A phenylalanine at the end of a helix marks this site, which also takes in neighbouring strands and loops. The target is a restriction endonuclease type IV Mrr domain-containing protein from Methanocella, possibly just one domain of it, and the binder is a nanobody. All structures and binding effects here are inferred by computation, not observed.

Target sequence: MIGDDIEGLSWQEFEEYIRDLLEHHDFEVQFRKVFRSPERGYQIDVVAFRRGLCLCIDGKKYGRGRHRPSSLKEQAKLHYERCLAHERAFGIRSIPVIVSWLDDALMVENGCIFVPIDRLNDFLLNLDAYLSDMGF

Starting nanobody: QVKLQESGGGLVQPGGSLRLSCASSVPISSFSQMGWYRQAPGKQRELVAGIASDGFTRYADSVKGRFTISRDDAKNTVFLQMNSLTTEDTAVYYCNAVSWDRSDTEAYWGQGTQVTVSS

Co-folded model of the target and the binder:
């Protein structure tokens, strides 16, 4: 159970946790993948491949402090655009996923699948069913 | 050096059918995925259909039920059967192949074949 430890993780450790969980589910992972379109460069926290699926994952850790994150809706728009750029660059359907810190519902917002970190293992175990139900 | 060669494009009336082929210079089992993209004038290149090495397929919503992707590993060829064509399907269709591992993703593209749907 990692949920109790998650508040103590740095941003980098949170991303590493996501990578490790994807690898435990037999994904082949490209970590902090850098790529370019003709217009600009991009980075995706975790790009995970498994048998014709490509999940492009952005981790959003929140904590108390003097910095507050942008609206998750706006960050979803940016991640959706980043995943479209990845799809165009490599010719792979790139499913945009945001792994959130907050105890949210597992849902679709602005083209991205939101998965709370404490639901990520269940999401991956039942991936085909979730993707079908959500129209992915 | 990987080469992808498309064929089967052309002019067709609305409601018609075409079958595109993409021949690979190397065994297609060596790729993680193959697929078809299309680009209409003034638009960005978009996914049409993909097929993984294990036969798993994906389709754009706009072509589901009308287009079928398939592969013949013995012939090193991927096919796109396009039925019930509309003018919105007019585009250059590109064959694509992708290989990936932990370190890199390599994409290969064909030259494209024109599909024109016009009455």
């Amino acid at each position: 159970m990692i949920g109790d430890d998650i508040e103590g993780l740095s941003w980098q450790e949170f991303e590493e946790y996501i990578r490790d969980l994807l690898e435990h589910h037999d994904f082949e992972v490209q970590f902090r993948k850098v790529f370019r379109s003709p217009e600009r460069g991009y980075q995706i926290d975790v790009v995970a491949f498994r048998r014709g699926l490509c999940l492009c994952i952005d981790g959003k850790k929140y904590g108390r402090g003097r910095h507050r994150p942008s609206s998750l809706k706006e960050q979803a728009k940016l991640h959706y655009e980043r995943c479209l750029a990845h799809e165009r660059a490599f010719g792979i359907r790139s499913i945009p996923v945001i792994v959130s810190w907050l105890d949210d519902a597992l849902m679709v917002e602005n083209g991205c699948i939101f998965v709370p970190i404490d639901r990520l293992n269940d999401f991956l175990l039942n991936l085909d069913a979730y993707l079908s139900d959500m129209g992915f | 050096q990987v080469k992808l060669q498309e064929s089967g494009g052309g002019l067709v009336q609305p409601g018609g059918s075409l079958r595109l082929s993409c021949a690979s210079s190397v065994p297609i089992s060596s790729f993680s995925q193959m697929g078809w993209y299309r680009q209409a004038p003034g638009k960005q290149r978009e996914l049409v259909a993909g097929i993984a090495s294990d036969g798993f397929t994906r389709y754009a919503d706009s072509v589901k039920g009308r287009f079928t992707i398939s592969r013949d590993d013995a012939k090193n060829t991927v096919f796109l059967q396009m039925n019930s064509l509309t003018t919105e399907d007019t585009a250059v269709y590109y064959c694509n192949a992708v290989s990936w591992d932990r370190s890199d993703t390599e994409a290969y593209w064909g030259q494209g074949t024109q599909v024109t749907v016009s009455s």

Residues are numbered sequentially along each chain, not by an antibody scheme. Mutations are always in the nanobody, and target residues are marked as such. Each trial is compared with the reference, the best design so far.

## Trial 1: D54Y and T105S

Problem: Asp54 in CDR2 forms a salt bridge with target Arg51. Thr105 in CDR3 hydrogen-bonds to target Gln30 and Lys33 and rests against target Phe90. What do D54Y and T105S do?

Solution: The variant is predicted to bind far worse and has no reliable pose. Tyrosine removes a charge and serine a methyl group, and either loss could matter. The starting design remains the reference.

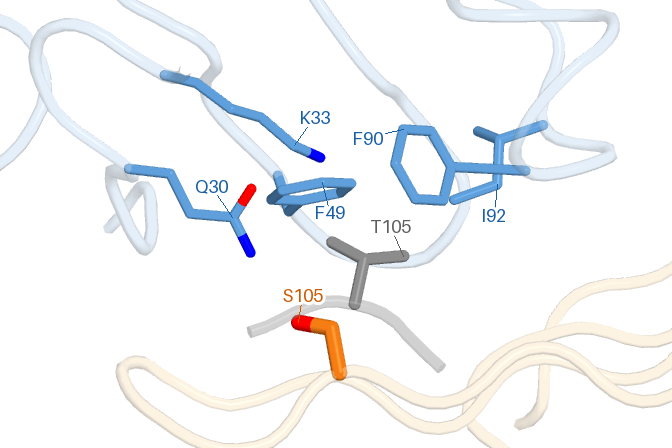
T105S near target Gln30, Lys33 and Phe90, overlaid on the earlier pose, with the old side chain gray, the new one orange and target residues blue. Each close-up shows one of several predicted models, with close polar atoms joined by dashes; the description keeps to bonds found in a majority of the models.

## Trial 2: A52I and R58Y

Problem: In CDR2, Ala52 grazes target Arg51 and Gly52. Arg58 lies against target Leu53 and Arg93, bringing two positive charges close. How do A52I and R58Y fare?

Solution: The pair is predicted to be neutral and is not kept. Ile52 meets target Arg51 and Gly52 more fully, Tyr58 retains target Arg93, and Gln33 gains a hydrogen bond to the backbone of target Gly91. Losing the Leu53 contact may offset these gains.

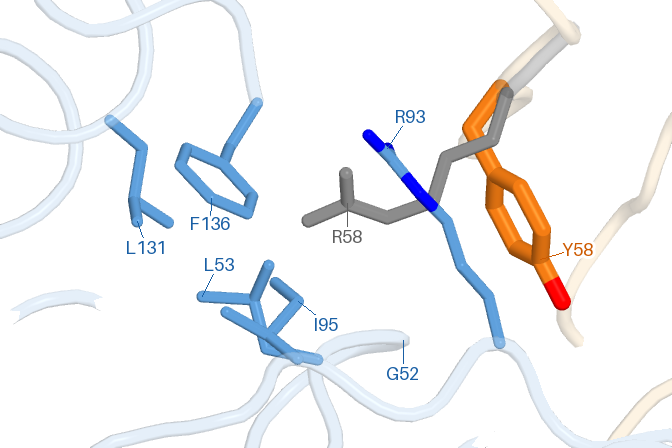
R58Y with target Gly52, Leu53 and Arg93.

## Trial 3: Q33R and Y59F

Problem: Gln33 in CDR1 skims target Gly52, Gly91 and Ile92, while Tyr59 in CDR2 just reaches target Arg93. What follows from Q33R and Y59F?

Solution: Predicted affinity falls sharply, with no dependable pose, so the reference stands. A long, charged arginine may fit poorly against this largely nonpolar patch, though the lost tyrosine hydroxyl could also contribute.

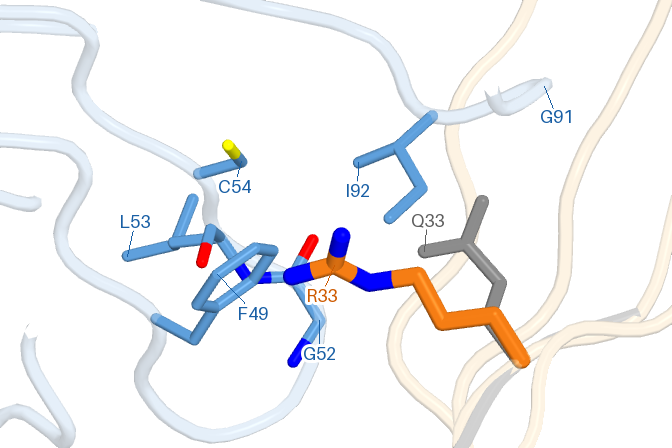
Q33R overlaid on the earlier pose, near target Phe49, Gly52, Gly91 and Ile92.

## Trial 4: D54E and S103H

Problem: Asp54 pairs with target Arg51, and Ser103 in CDR3 has no steady partner. What is the effect of D54E and S103H?

Solution: The variant is about level by the score and is not adopted. Glu54 only brushes target Arg51, and His103 finds no lasting contact. The exact salt bridge seems dispensable, at least while the negative charge remains.

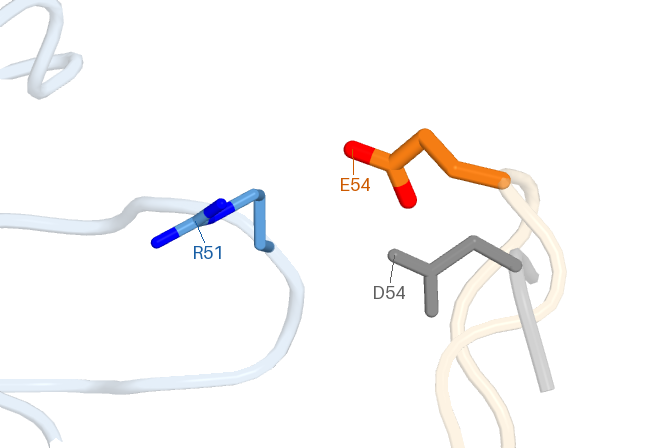
D54E beside target Arg51.

## Trial 5: Y59Q and T105G

Problem: Tyr59 lightly touches target Arg93, and Thr105 engages target Gln30, Lys33 and Phe90. How does the design respond to Y59Q and T105G?

Solution: It is far inferior by the score, cannot be placed with confidence, and is dropped. Glycine removes the threonine side chain and may loosen CDR3, but losing the ring at position 59 is another possible cause.

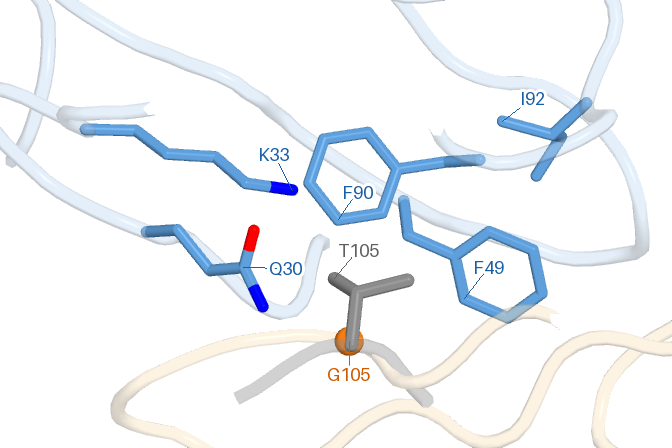
T105G with target Gln30, Lys33 and Phe90.

## Trial 6: R102M and S103N

Problem: Arg102 in CDR3 forms a salt bridge with target Glu23 and meets target Glu28 through packing and a backbone hydrogen bond. Ser103 has no regular contact. What happens with R102M and S103N?

Solution: The mutations are predicted to be strongly deleterious and are discarded. No convincing pose emerges. Methionine cannot make the salt bridge, but a changed loop shape could equally explain the result.

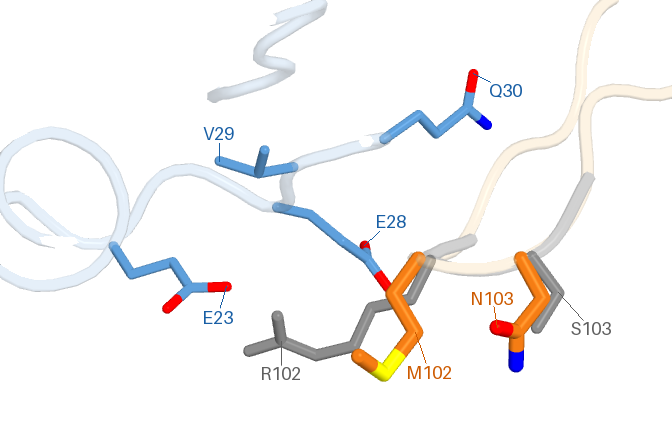
R102M and S103N near target Glu23, Glu28 and Gln30.

## Trial 7: N96D and R102A

Problem: Asn96 in CDR3 sits against target Gly91, and Arg102 reaches target Glu23 and Glu28. What do N96D and R102A bring?

Solution: Predicted affinity drops steeply and the pose is uncertain, leaving the reference unchanged. Aspartate may put an unwelcome charge beside the target's backbone carbonyls, although its effect cannot be separated from that of Ala102.

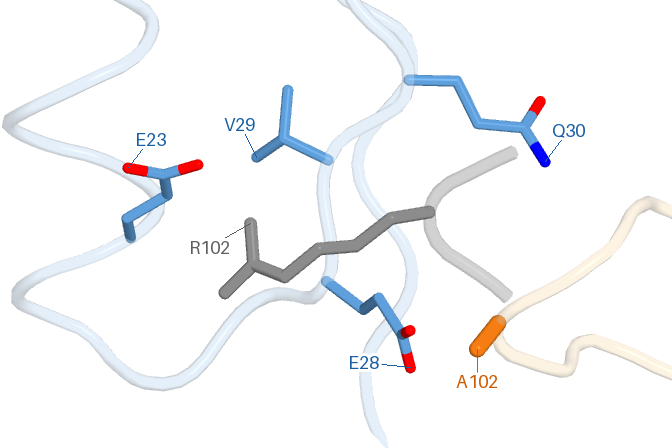
R102A overlaid on the earlier pose, near target Glu23 and Glu28.

## Trial 8: R58Y and D101T

Problem: Arg58 contacts target Leu53 and the like-charged Arg93. Asp101 in CDR3 makes a backbone hydrogen bond to target Gln30. How do R58Y and D101T perform?

Solution: This variant is predicted to bind better and becomes the reference. Tyr58 lies against target Arg93, Thr101 keeps the backbone bond, and Asn96 gains a hydrogen bond to the backbone of target Gly91. Both mutations may relieve repulsion, one from target Arg93 and the other from the acidic region around target Glu28. Neither is tested alone.

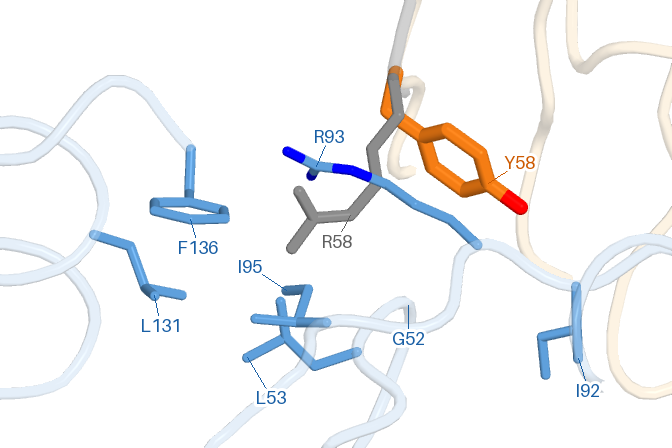
R58Y with target Leu53, Ile92 and Arg93.

## Trial 9: Y58H and N96D

Problem: Tyr58 leans on target Arg93, and Asn96 now hydrogen-bonds to the backbone of target Phe90 and Gly91. What comes of Y58H and N96D?

Solution: The variant is predicted to bind much worse, lacks a trustworthy pose, and is set aside. Asparagine can donate hydrogen bonds to carbonyls, whereas charged aspartate cannot. That would fit trial 7 too, though His58 may share the blame.

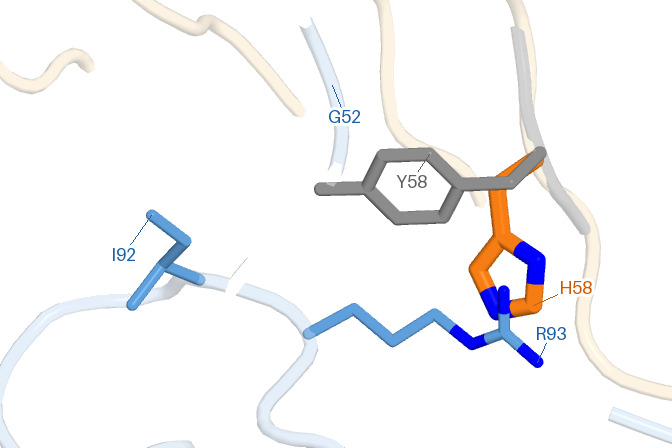
Y58H overlaid on the earlier pose, near target Gly52, Ile92 and Arg93.

## Trial 10: D54R and Y58L

Problem: In this reference Asp54 only grazes target Arg51, while Tyr58 contacts target Arg93. Which way do D54R and Y58L move the design?

Solution: Predicted affinity falls, so the reference holds. Leu58 still meets target Arg93, but Arg54 has no steady contact and Phe56 loses target Gly52. Repulsion between Arg54 and target Arg51 is a plausible cause.

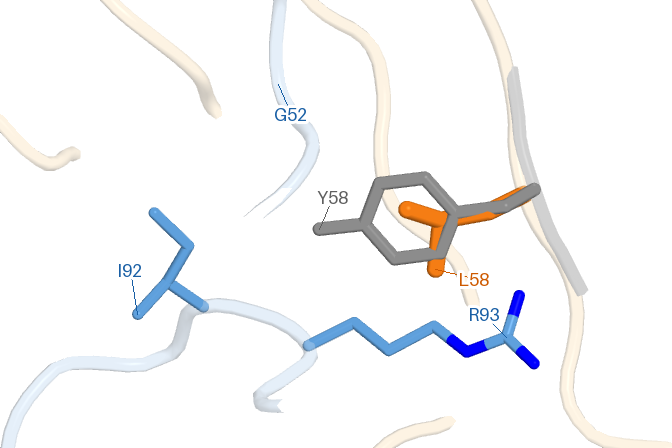
Y58L with target Gly52, Ile92 and Arg93.

## Trial 11: Y58L and R102S

Problem: Tyr58 rests on target Arg93. Arg102 has its salt bridge to target Glu23 and backbone bond to target Glu28. What results from Y58L and R102S?

Solution: The variant is superior by the score, and both mutations carry forward. Ser102 keeps the backbone bond without the salt bridge, and Leu58 shifts to target Gly52. Gln33 bonds to that glycine's backbone, Phe56 gains target Arg51, and Trp100 gains target Glu28. Meanwhile Tyr37 loses its bond to target Gly91, and Val98 loses target Ile92.

The smaller side chains may let the interface resettle. The Glu23 salt bridge appears unnecessary, so its loss is a doubtful explanation for trials 6 and 7.

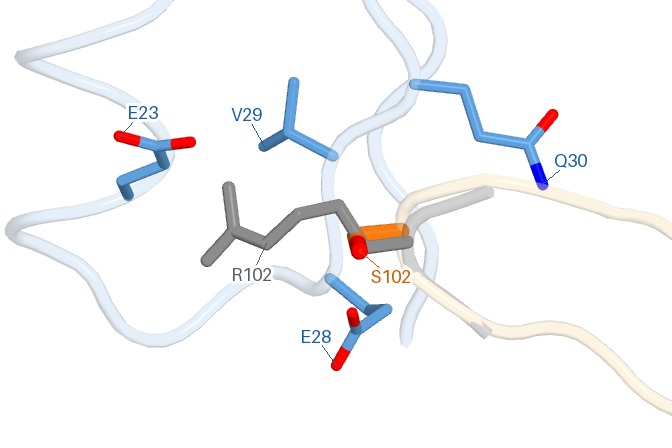
R102S near target Glu23 and Glu28.

## Trial 12: A52W and D104E

Problem: Ala52 makes slight contact with target Arg51, and Asp104 in CDR3 has a backbone hydrogen bond to target Gln30. How do A52W and D104E turn out?

Solution: They are predicted to be highly deleterious, yield no credible pose, and are not kept. Tryptophan may be too bulky where isoleucine was tolerated, or glutamate may disturb CDR3.

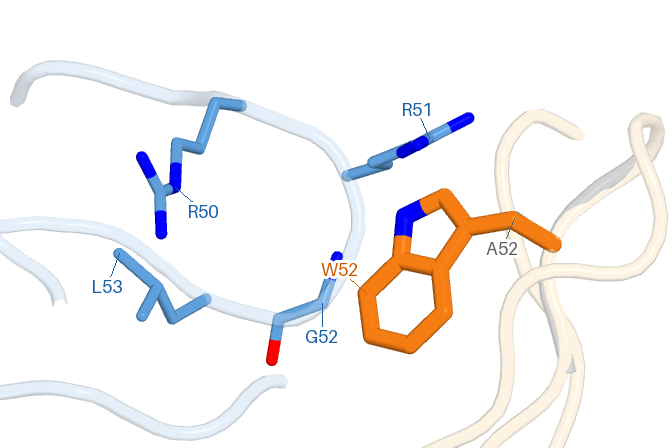
A52W overlaid on the earlier pose, near target Arg51, Gly52 and Leu53.

## Trial 13: T101A and S103Y

Problem: Thr101 bonds through its backbone to target Gln30, which Ser103 brushes. What do T101A and S103Y do to predicted binding?

Solution: The variant is predicted to bind far worse, with its placement unresolved, and the reference stays. Alanine could make the same backbone bond, so the contacts offer little explanation. Either mutation might reshape the loop.

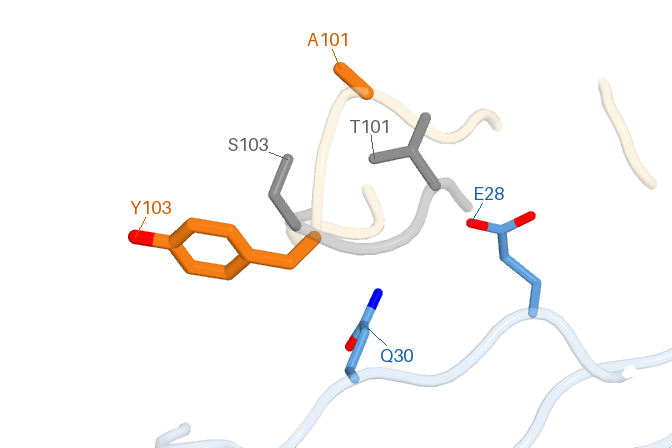
S103Y and T101A overlaid on the earlier pose, near target Glu28 and Gln30.

## Trial 14: S103H and T105Y

Problem: Ser103 skims target Gln30, and Thr105 spans target Gln30, Lys33 and Phe90. How does the interface take S103H and T105Y?

Solution: Predicted affinity plunges, no firm pose is found, and the variant is dropped. His103 was tolerated in trial 4, on an earlier reference, so the likelier cause is tyrosine crowding the space threonine fills.

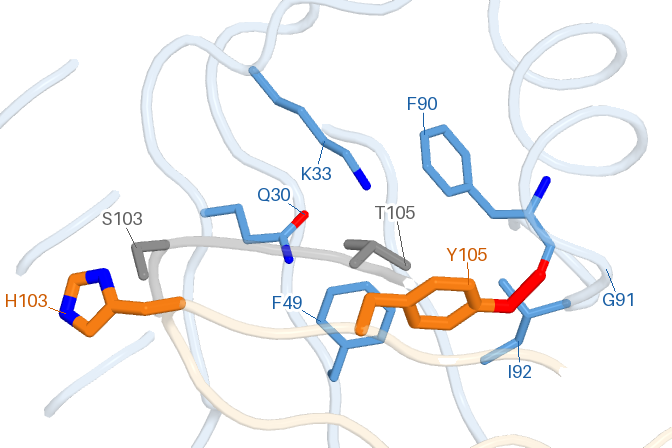
T105Y and S103H near target Gln30, Lys33 and Phe90.

## Trial 15: D54L and A107V

Problem: Asp54 again forms a salt bridge with target Arg51, and Ala107 in CDR3 nestles against target Phe90. What is the outcome of D54L and A107V?

Solution: The design is markedly inferior by the score, has no settled pose, and is rejected. Leucine gives up the complementary charge, and valine may crowd the phenylalanine ring.

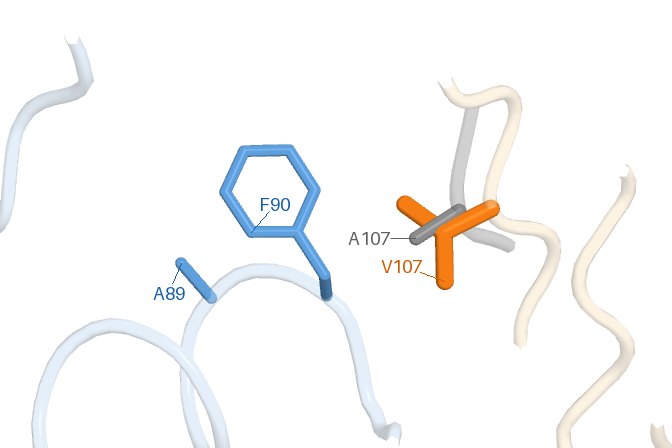
A107V beside target Ala89 and Phe90.

## Trial 16: Q33A and W100F

Problem: Gln33 hydrogen-bonds to the backbone of target Gly52. Trp100 in CDR3 lies against target Glu28, Phe49 and Ile92. What do Q33A and W100F change?

Solution: Predicted affinity rises, making this the new reference. Phe100 keeps those three partners and adds target Gln30, Val47 and Cys54, while Ala33 only grazes target Phe49 and Gly52. Ser32 gains target Phe49, and Tyr37 and Val98 recover their lost contacts, though Phe56 and Leu58 leave target Gly52. The smaller ring probably sits deeper in this largely hydrophobic pocket, perhaps helped by the room alanine leaves.

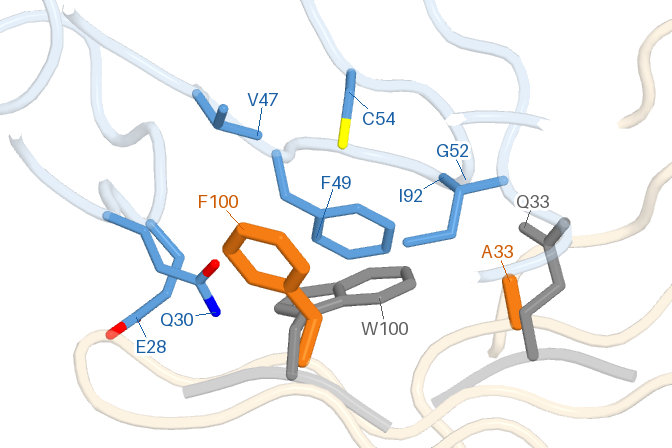
W100F and Q33A among target Val47, Phe49, Gly52, Cys54 and Ile92.

## Trial 17: T101V and S102Q

Problem: Thr101 and Ser102 make backbone hydrogen bonds to target Gln30 and Glu28, respectively. How do T101V and S102Q compare?

Solution: The pair is predicted to be strongly deleterious and is not retained. Both backbone bonds persist, so the contacts do not explain the result. The lost hydroxyls may help shape the loop.

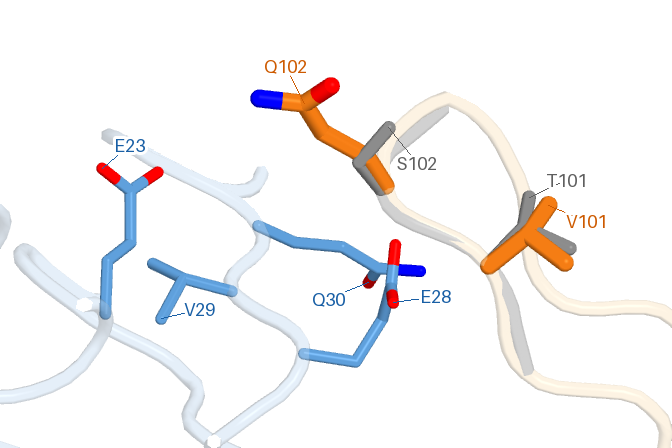
S102Q and T101V near target Glu28 and Gln30.

## Trial 18: F56D and T105V

Problem: Phe56 in CDR2 lies along target Arg51, while Thr105 hydrogen-bonds to target Gln30 and Lys33 and touches target Phe90. What follows from F56D and T105V?

Solution: The variant is predicted to bind much worse and gives no reliable pose, so the reference is unchanged. Valine has threonine's shape without its hydroxyl, which suggests the hydrogen bonds matter. Losing the Phe56 ring may also cost.

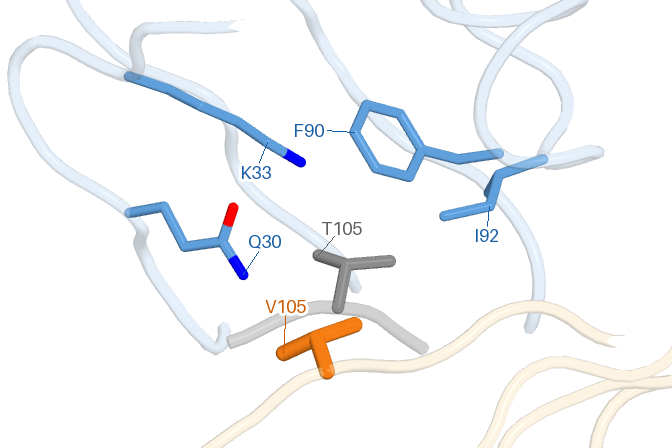
T105V overlaid on the earlier pose, near target Gln30, Lys33 and Phe90.

## The resulting design

The best design comes from trial 16 and carries Q33A, R58L, W100F, D101T and R102S. It is predicted to bind far better than the start, with moderate confidence in the modelled interface.

Final nanobody: QVKLQESGGGLVQPGGSLRLSCASSVPISSFSAMGWYRQAPGKQRELVAGIASDGFTLYADSVKGRFTISRDDAKNTVFLQMNSLTTEDTAVYYCNAVSFTSSDTEAYWGQGTQVTVSS

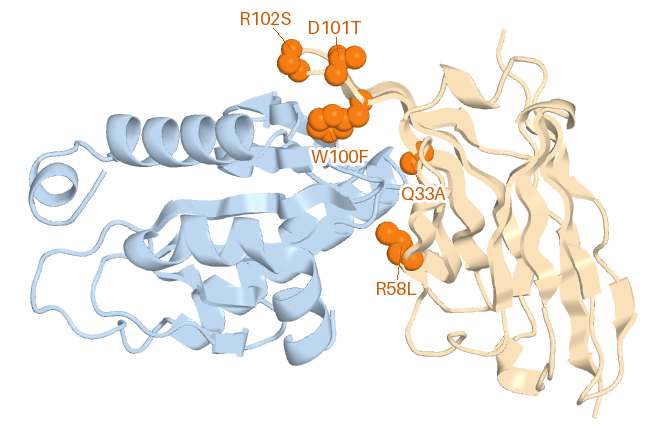
The final complex, with the target pale blue, the binder pale orange and side chains that differ from the start as orange spheres.

## What this target wants

Because mutations come in pairs, preferences at single positions remain inferences. The predictions favor a compact aromatic, Phe100, against target Val47, Phe49, Cys54 and Ile92, together with a small Ala33. They favor backbone bonds from nanobody positions 101, 102 and 104 to target Glu28 and Gln30, with small hydroxyl side chains at 101 and 102.

Around target Phe90 and Gly91, they favor keeping Thr105, a small Ala107 and a hydrogen-bond donor, Asn96, supported by framework Tyr37 and Trp109. In CDR2, they favor an acid at 54 and Phe56 beside target Arg51, and uncharged leucine or tyrosine at 58 beside target Arg93.

The predictions argue against replacing Thr105, since all four substitutions occur in variants that fare far worse. They also disfavor aspartate at 96, arginine at 33 or 54, and bulk such as tryptophan at 52 or valine at 107.